# Changing a minibinder for a rubrerythrin-domain protein, one residue at a time

The target is a rubrerythrin diiron-binding domain-containing protein from unclassified Bacillota.

Target sequence: MKQSIIVLFEELMQLEENFSTLYKNISILEGKFDMSIKNVSSVLSREELRHVEIYQKLIEDLKSKEPILIDVTLINDARGYLLMFKQNLNYTMLKSANEILVFALDLENKNGFILKQILELLLKDENENSKQLIAIFEELIIEEQKHALNLQKVIKY

Starting binder sequence: NMTAKEEIIIALMELQSAYSIVKRRLRESGDPKTRKIAKKILKAIDKADEALEKALEEVEKEEKQ

Co-folded model of the target and the binder:
């Protein structure tokens, strides 16, 4: 079963919004996180909002064009991760610092996996509109990998 | 207070952010002068990133001693 890639981008945009909120909460919460984690999280929150803007522009640009059709499997995966995020975001802030950071890293890895699957799909698709997205997703994949790595570097186990 | 390692990580993240902004400008601009300047900026950021990554490696070696 296939749907427009715009549906997936809407899910990913909301996922980025939830990441931005999570990282903002970490950056301002008194007493739970050390300064390095708070400072890294502040930068990550800002960067996730830039990713929201990227998805907003992609959705706008694609609405007037021939749809890029994708298998709903990726859409369902993104929806599952978004539901997990939404159900847990406020609840997660009550957990220990380590539990919050593990949650964030797990979701970053899942997001990265979806982005790589999108790139693979775009590389195989013959739709001209798909080719225009390849460079954007190559850049997003690199940026999301760096987000996870930079956060891991300041976590003290 | 942040350690030297943590300060380098933050600096790398800010360079990565700047890289993303300039890369998007390059992708979106058709003006040859803007494109040429953007390419020079990206190259400079790559060099700064490389230097900071090396500094991070040195600091990480010192922490294990």
């Amino acid at each position: 079963m296939k749907q427009s890639i715009i549906v997936l981008f809407e899910e990913l945009m909301q996922l980025e919004e939830n990441f931005s909120t999570l990282y903002k909460n970490i950056s301002i919460l008194e007493g739970k996180f050390d300064m390095s984690i708070k400072n890294v999280s502040s930068v990550l929150s800002r960067e996730e909002l830039r990713h929201v803007e990227i998805y907003q522009k992609l959705i706008e640009d694609l609405k007037s064009k021939e749809p890029i059709l994708i298998d709903v499997t990726l859409i369902n995966d993104a929806r599952g991760y978004l539901l997990m995020f939404k159900q847990n975001l406020n609840y997660t802030m009550l957990k220990s610092a380590n539990e919050i950071l593990v949650f964030a890293l797990d979701l970053e890895n899942k997001n990265g996996f979806i982005l790589k699957q999108i790139l693979e799909l775009l590389l195989k698709d013959e739709n001209e509109n798909s080719k225009q997205l390849i460079a954007i997703f190559e850049e997003l994949i690199i940026e999301e990998q760096k987000h996870a790595l930079n956060l891991q570097k300041v976590i003290k186990y | 207070n942040m350690t030297a390692k943590e300060e380098i990580i933050i600096a790398l993240m800010e360079l990565q952010s700047a890289y993303s902004i300039v890369k998007r400008r390059l992708r979106e601009s058709g003006d040859p002068k803007t494109r040429k300047i953007a390419k020079k900026i990206l190259k400079a950021i790559d060099k700064a990133d490389e230097a900071l990554e090396k500094a991070l490696e040195e600091v990480e070696k010192e922490e294990k001693q």

Every structure and every effect on binding described here comes from computation, not from experiment.

## 1. Design M13G

Consider M13G, which is predicted to bind far worse than the reference (the best design so far, here the starting binder). Met13, on the binder's first helix, rests against the target's Val40, Val43, Leu44 and Asn150. Glycine has no side chain to cover this largely hydrophobic patch, and it also tends to destabilize helices. Either effect could explain why the variant cannot be placed reliably on the target.

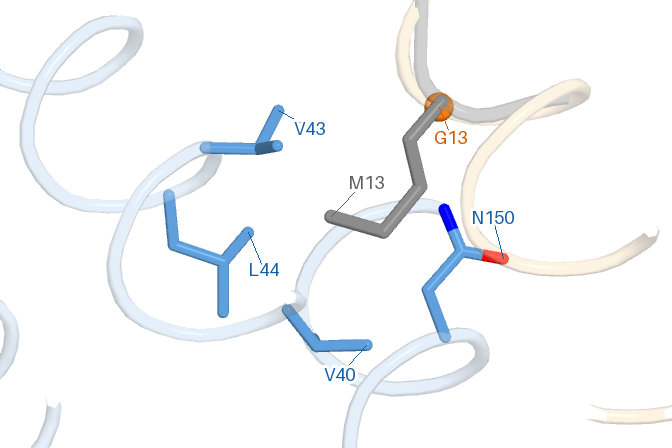
M13G laid onto the reference pose near Val40, Val43, Leu44 and Asn150, with the old side chain in gray, the new residue in orange and target residues in blue. Throughout, dashed lines are the polar contacts of just the one model drawn; the description keeps to bonds found in a majority of the models.

## 2. Design S20I

The S20I variant is compared with the reference, and its predicted binding is much weaker. Ser20, also on the first helix, forms a hydrogen bond with the target's Glu143. Isoleucine cannot make that bond and would put a branched, greasy group beside a carboxylate. No dependable complex emerges, suggesting that this site suits a small polar residue.

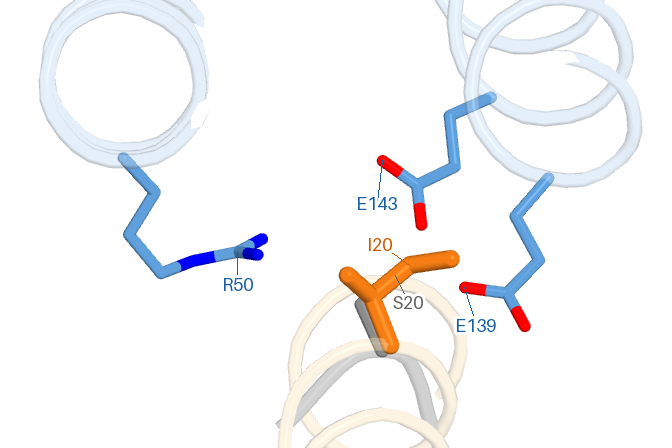
S20I overlaid on the reference pose, with the target's Arg50, Glu139 and Glu143.

## 3. Design I21L

The computed verdict on I21L is that binding worsens. The binder's Ile21 lies against the target's Arg50, whereas with leucine the binding arrangement becomes uncertain. The two residues are isomers that branch at different carbons, so shape may matter here, although this single contact does not fully explain the loss.

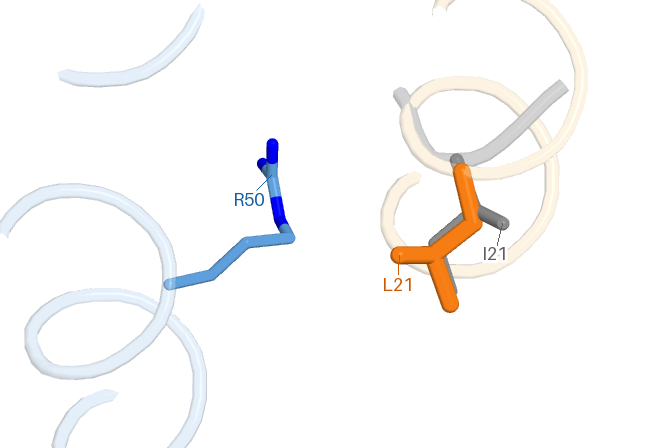
I21L beside the target's Arg50.

## 4. Design T34I

Frankly, T34I looks like a wash, with predicted binding about equal to that of the reference. Position 34 is on the binder's second helix, and neither threonine nor isoleucine keeps in contact with the target. That probably explains the indifference, and the change is not kept.

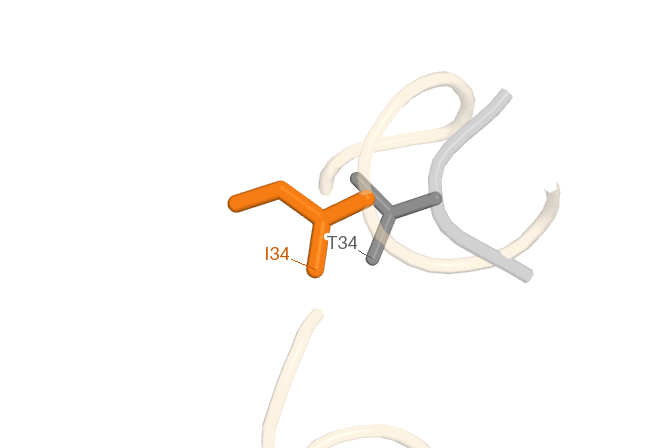
T34I, with no target residue near enough to draw.

## 5. Design K23D

For the K23D variant, predicted affinity falls steeply relative to the reference. Lys23, on the first helix, leans on the target's Glu139, placing a positive side chain next to a negative one. Aspartate shortens that side chain and reverses its charge. Repulsion is a plausible cause, though the variant yields no trustworthy pose in which to check it.

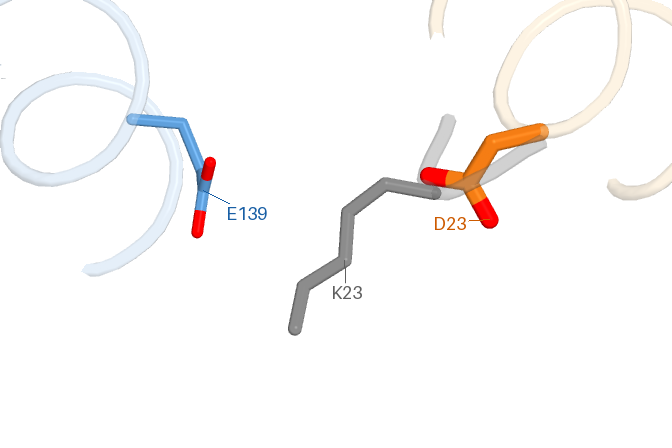
K23D and the target's Glu139.

## 6. Design Q16W

Here Q16W is examined, and modelled binding is greatly diminished. The binder's Gln16 does two jobs, lying along the target's Lys146 and hydrogen bonding to Asn150. Tryptophan replaces its flexible amide with a large, rigid ring system. The complex is no longer well defined, perhaps because the ring neither fits the space nor reproduces the bond.

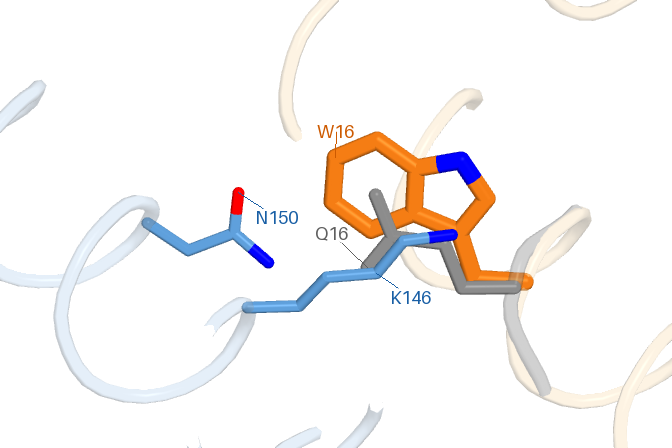
Q16W next to the target's Lys146 and Asn150.

## 7. Design M13L

Consider M13L, which sharply weakens predicted binding. Leucine is normally a mild substitute for methionine, yet this binder finds no convincing position on the target. The likely lesson is that hydrophobicity alone is insufficient. Methionine's longer, unbranched chain may settle among the target's Val40, Val43, Leu44 and Asn150 in a way that a forked one cannot.

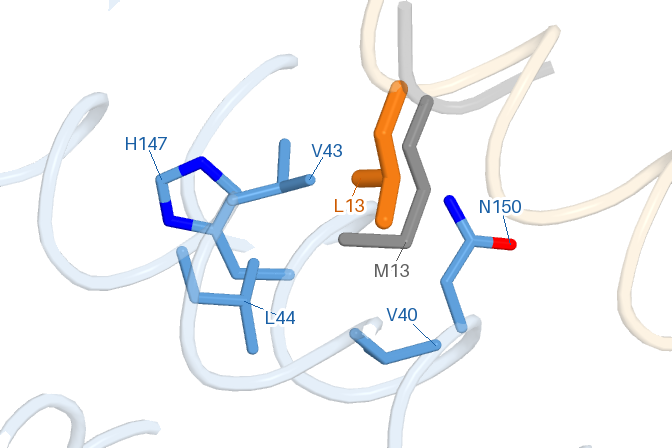
M13L among the target's Val40, Val43, Leu44, His147 and Asn150.

## 8. Design D49E

The D49E variant is set against the reference, and its predicted binding is better. Position 49, on the binder's second helix, has no persistent contact with the target as either aspartate or glutamate, so contacts do not explain the gain. Glutamate keeps the charge and generally suits helices better, which might steady the binder. D49E is carried forward, and this design becomes the reference.

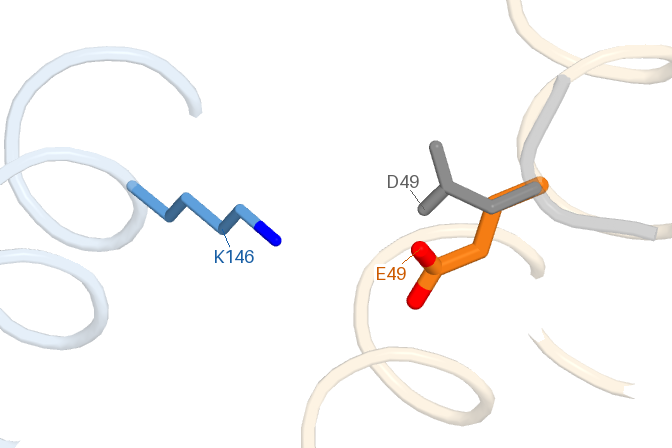
D49E with the target's Lys146.

## 9. Design R27Q

The computed verdict on R27Q is weaker binding. In the reference, Arg27 on the first helix forms a salt bridge with the target's Glu139. The shorter, neutral glutamine only grazes that residue. The binder's Lys23 takes up a salt bridge with Glu139 instead, but this apparently does not make up for the missing arginine.

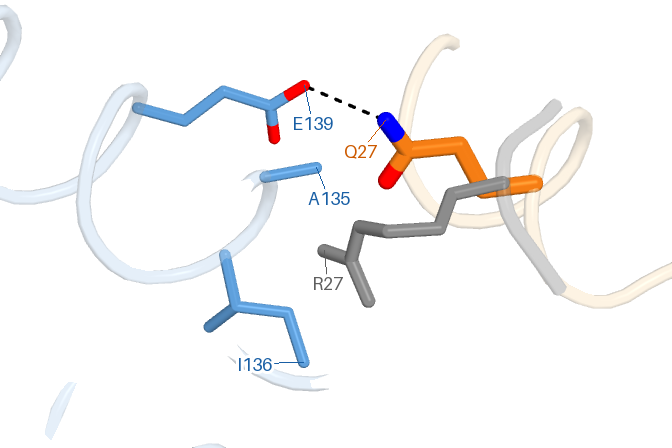
R27Q near the target's Ala135, Ile136 and Glu139.

## 10. Design S17E

In the prediction, S17E looks like a step backward. Ser17, on the first helix, sits against the target's Glu47 and hydrogen bonds to it. Glutamate still touches Glu47 and gains a salt bridge with the target's Arg50, but it trades the hydrogen bond for two negative charges in close quarters. That cost seems to outweigh the new bridge, so always check all the neighbors of an added charge.

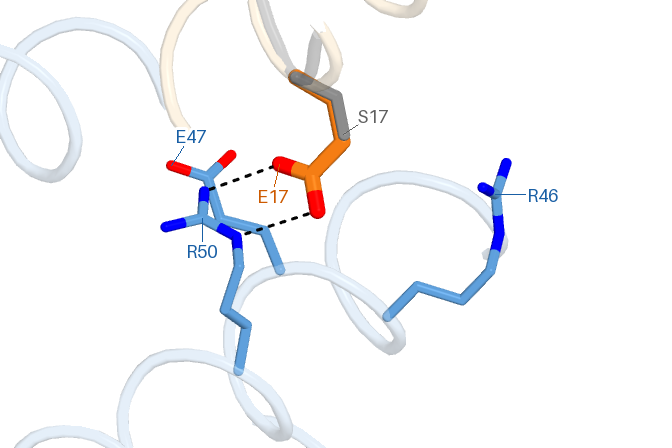
S17E with the target's Arg46, Glu47 and Arg50.

## 11. Design M13Q

For the M13Q variant, expected affinity drops far below that of the reference. Glutamine roughly matches methionine's length, but it would bring a polar amide to the target's Val40, Val43 and Leu44, and no reliable pose results. Together with glycine and leucine, it suggests that binder position 13 needs reach, flexibility and nonpolar character all at once.

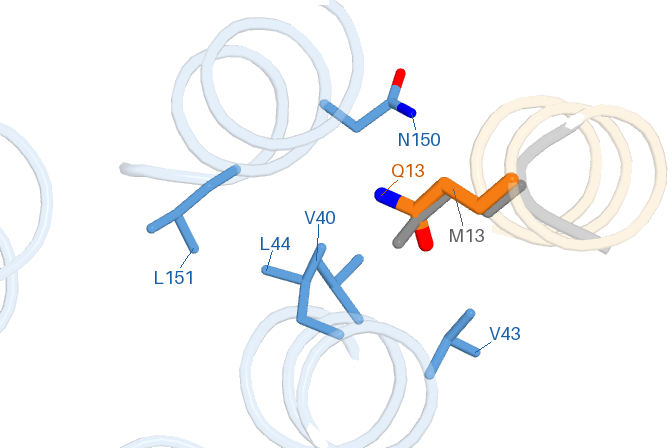
M13Q laid onto the reference pose, with the target's Val40, Val43, Leu44, Asn150 and Leu151.

## 12. Design E14D

Here E14D is examined, and predicted binding suffers badly. Glu14, on the binder's first helix, makes a salt bridge with the target's Arg46. Aspartate has the same charge but is one carbon shorter, and it leaves the placement of the binder in doubt. The bridge may depend on glutamate's reach, and aspartate's poorer fit in helices could add to the loss.

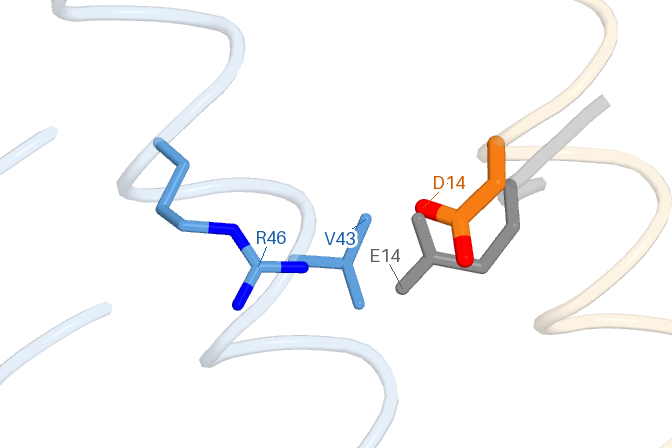
E14D beside the target's Val43 and Arg46.

## 13. Design R27G

Consider R27G, which lowers computed affinity. Removing the binder's Arg27 side chain erases its salt bridge with the target's Glu139, and glycine makes no lasting contact in its place. As with glutamine, the binder's Lys23 pairs with Glu139 without restoring predicted binding. Both results point to the value of a long, positive side chain at position 27.

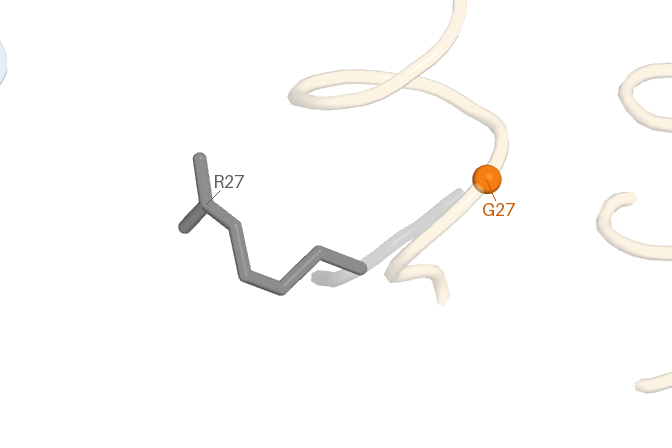
R27G, with the reference binder laid onto the new pose and no target residue near enough to draw.

## 14. Design M13L

The M13L variant is assessed again, now against the reference containing Glu49, and its predicted binding is far worse. Met13's snug contact with the target's Val40, Val43, Leu44 and Asn150 once more gives way to an unresolved complex. Whatever Glu49 contributes, it does not appear to make leucine acceptable here.

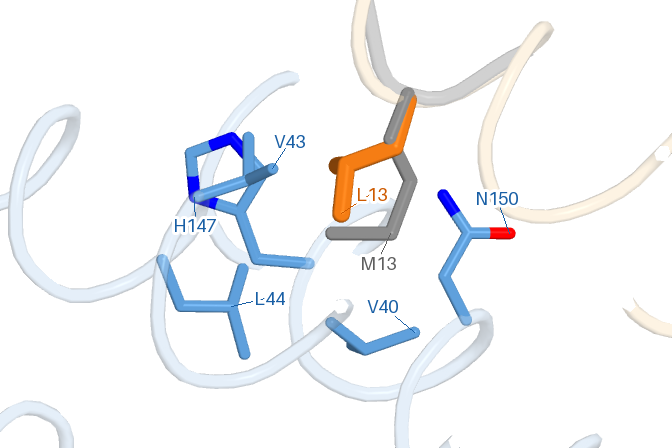
M13L with the target's Val40, Val43, Leu44, His147 and Asn150.

## 15. Design R24Q

The computed verdict on R24Q is that binding improves. Arg24, on the first helix, only brushes the target's Ile54 and Lys57. Glutamine nestles against Ile54 and hydrogen bonds to the target's Arg50. A neutral amide plausibly suits this spot because it can accept a hydrogen bond and brings no positive charge near Arg50 and Lys57.

Other contacts shift too. The binder's Glu14 now rests on Val43 and its Arg27 on Ala135 and Glu139, while Ile21 loses its contact with Arg50. R24Q joins D49E in the new reference.

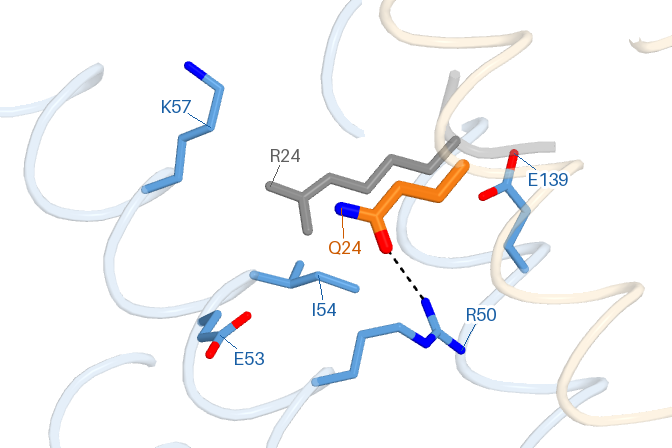
R24Q among the target's Arg50, Glu53, Ile54, Lys57 and Glu139.

## 16. Design K23D

Frankly, K23D on this reference looks like a large step backward in predicted binding. This time there is a pose to inspect. Where Lys23 lies against the target's Glu139, aspartate puts a like charge close by, and the binder's Arg27 loses its salt bridge to that same glutamate. A new hydrogen bond from the binder's Ser17 to the target's Arg46 does not appear to compensate. This supports repulsion as the reason in design 5 as well.

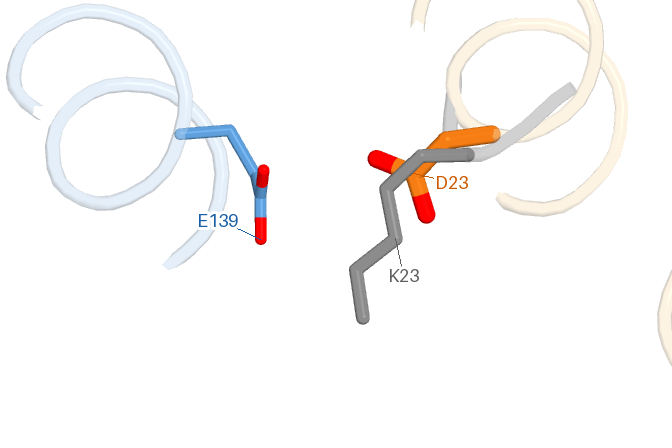
K23D next to the target's Glu139.

## 17. Design E14I

For the E14I variant, modelled affinity falls relative to the reference. The binder's Glu14 both lies against the target's Val43 and forms a salt bridge with Arg46. Isoleucine might seem a natural partner for valine, but it hardly reaches Val43 and cannot pair with Arg46. It seems to give up the charge interaction for nothing in return.

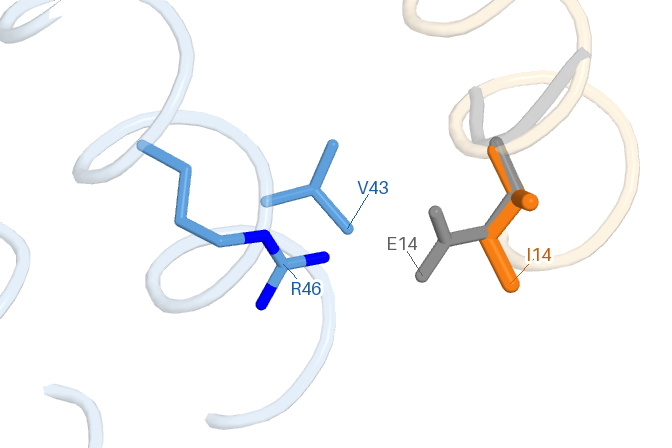
E14I near the target's Val43 and Arg46.

## 18. Design I10M

Here I10M is examined, and predicted binding is diminished. Ile10, on the first helix, fits against the target's Asn39 and Val40. Methionine keeps Asn39 but exchanges Val40 for Val43. The binder's Ser17 gains a hydrogen bond to Arg46, while its Met2 loses contact with the target's Met35 and its Glu6 loses a salt bridge with Lys156. The compact isoleucine may seat this end of the binder better.

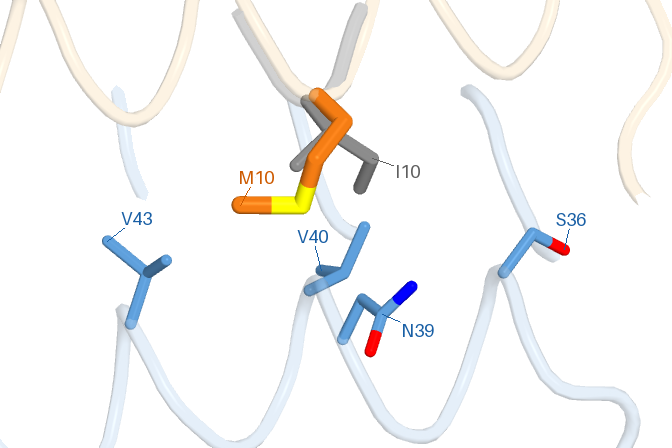
I10M with the target's Ser36, Asn39, Val40 and Val43.

## 19. Design E14L

Consider E14L, which also weakens predicted binding. Leucine makes only glancing contact with the target's Val43 and Arg46, replacing Glu14's closer packing and salt bridge. Aspartate, isoleucine and leucine all do worse than glutamate, suggesting that this binder position needs both length and negative charge.

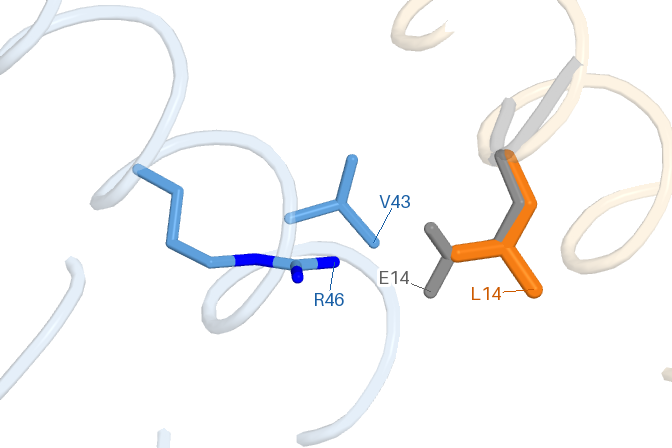
E14L beside the target's Val43 and Arg46.

## The resulting binder

The best binder overall is design 15, which carries D49E and R24Q. It is predicted to bind far better than the starting binder, and its interface is modelled with confidence.

Final binder sequence: NMTAKEEIIIALMELQSAYSIVKQRLRESGDPKTRKIAKKILKAIDKAEEALEKALEEVEKEEKQ

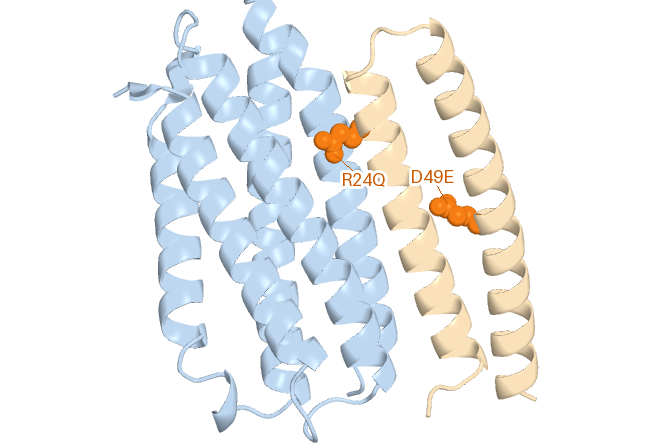
The whole final complex, with the target in pale blue, the binder in pale orange and the side chains introduced by R24Q and D49E as orange spheres.

## What this target wants from a binder

The predictions favor an interface carried by the binder's first helix, with a hydrophobic core. Met13 supplies a long, unbranched, nonpolar side chain to the target's Val40, Val43, Leu44 and Asn150, and Ile10 covers Asn39 and Val40. Toward the binder's N-terminus, Met2 meets the target's Met35 and Ser36, Glu6 bonds to Ser36 and Lys156, and Ile9 touches Lys153, though these three positions are untested.

Around the core, the predictions favor well-matched polar partners. The target's Arg46 is best served by Glu14, and its Glu139 by the positive Lys23 and Arg27. The small hydroxyl groups of the binder's Ser17 and Ser20 suit Glu47 and Glu143, while the amides of Gln16 and Gln24 suit Asn150 and Arg50. On the second helix, Glu49 is preferred to aspartate without a steady target contact.

The modelled results argue against negative charge near the target's Glu47 or Glu139, bulky side chains at binder positions 16 and 20, and hydrophobic or neutral replacements for the salt-bridging Glu14 and Arg27. Even conservative changes such as M13L, E14D and I21L lower predicted binding, so side-chain length and branching deserve as much attention as chemical class.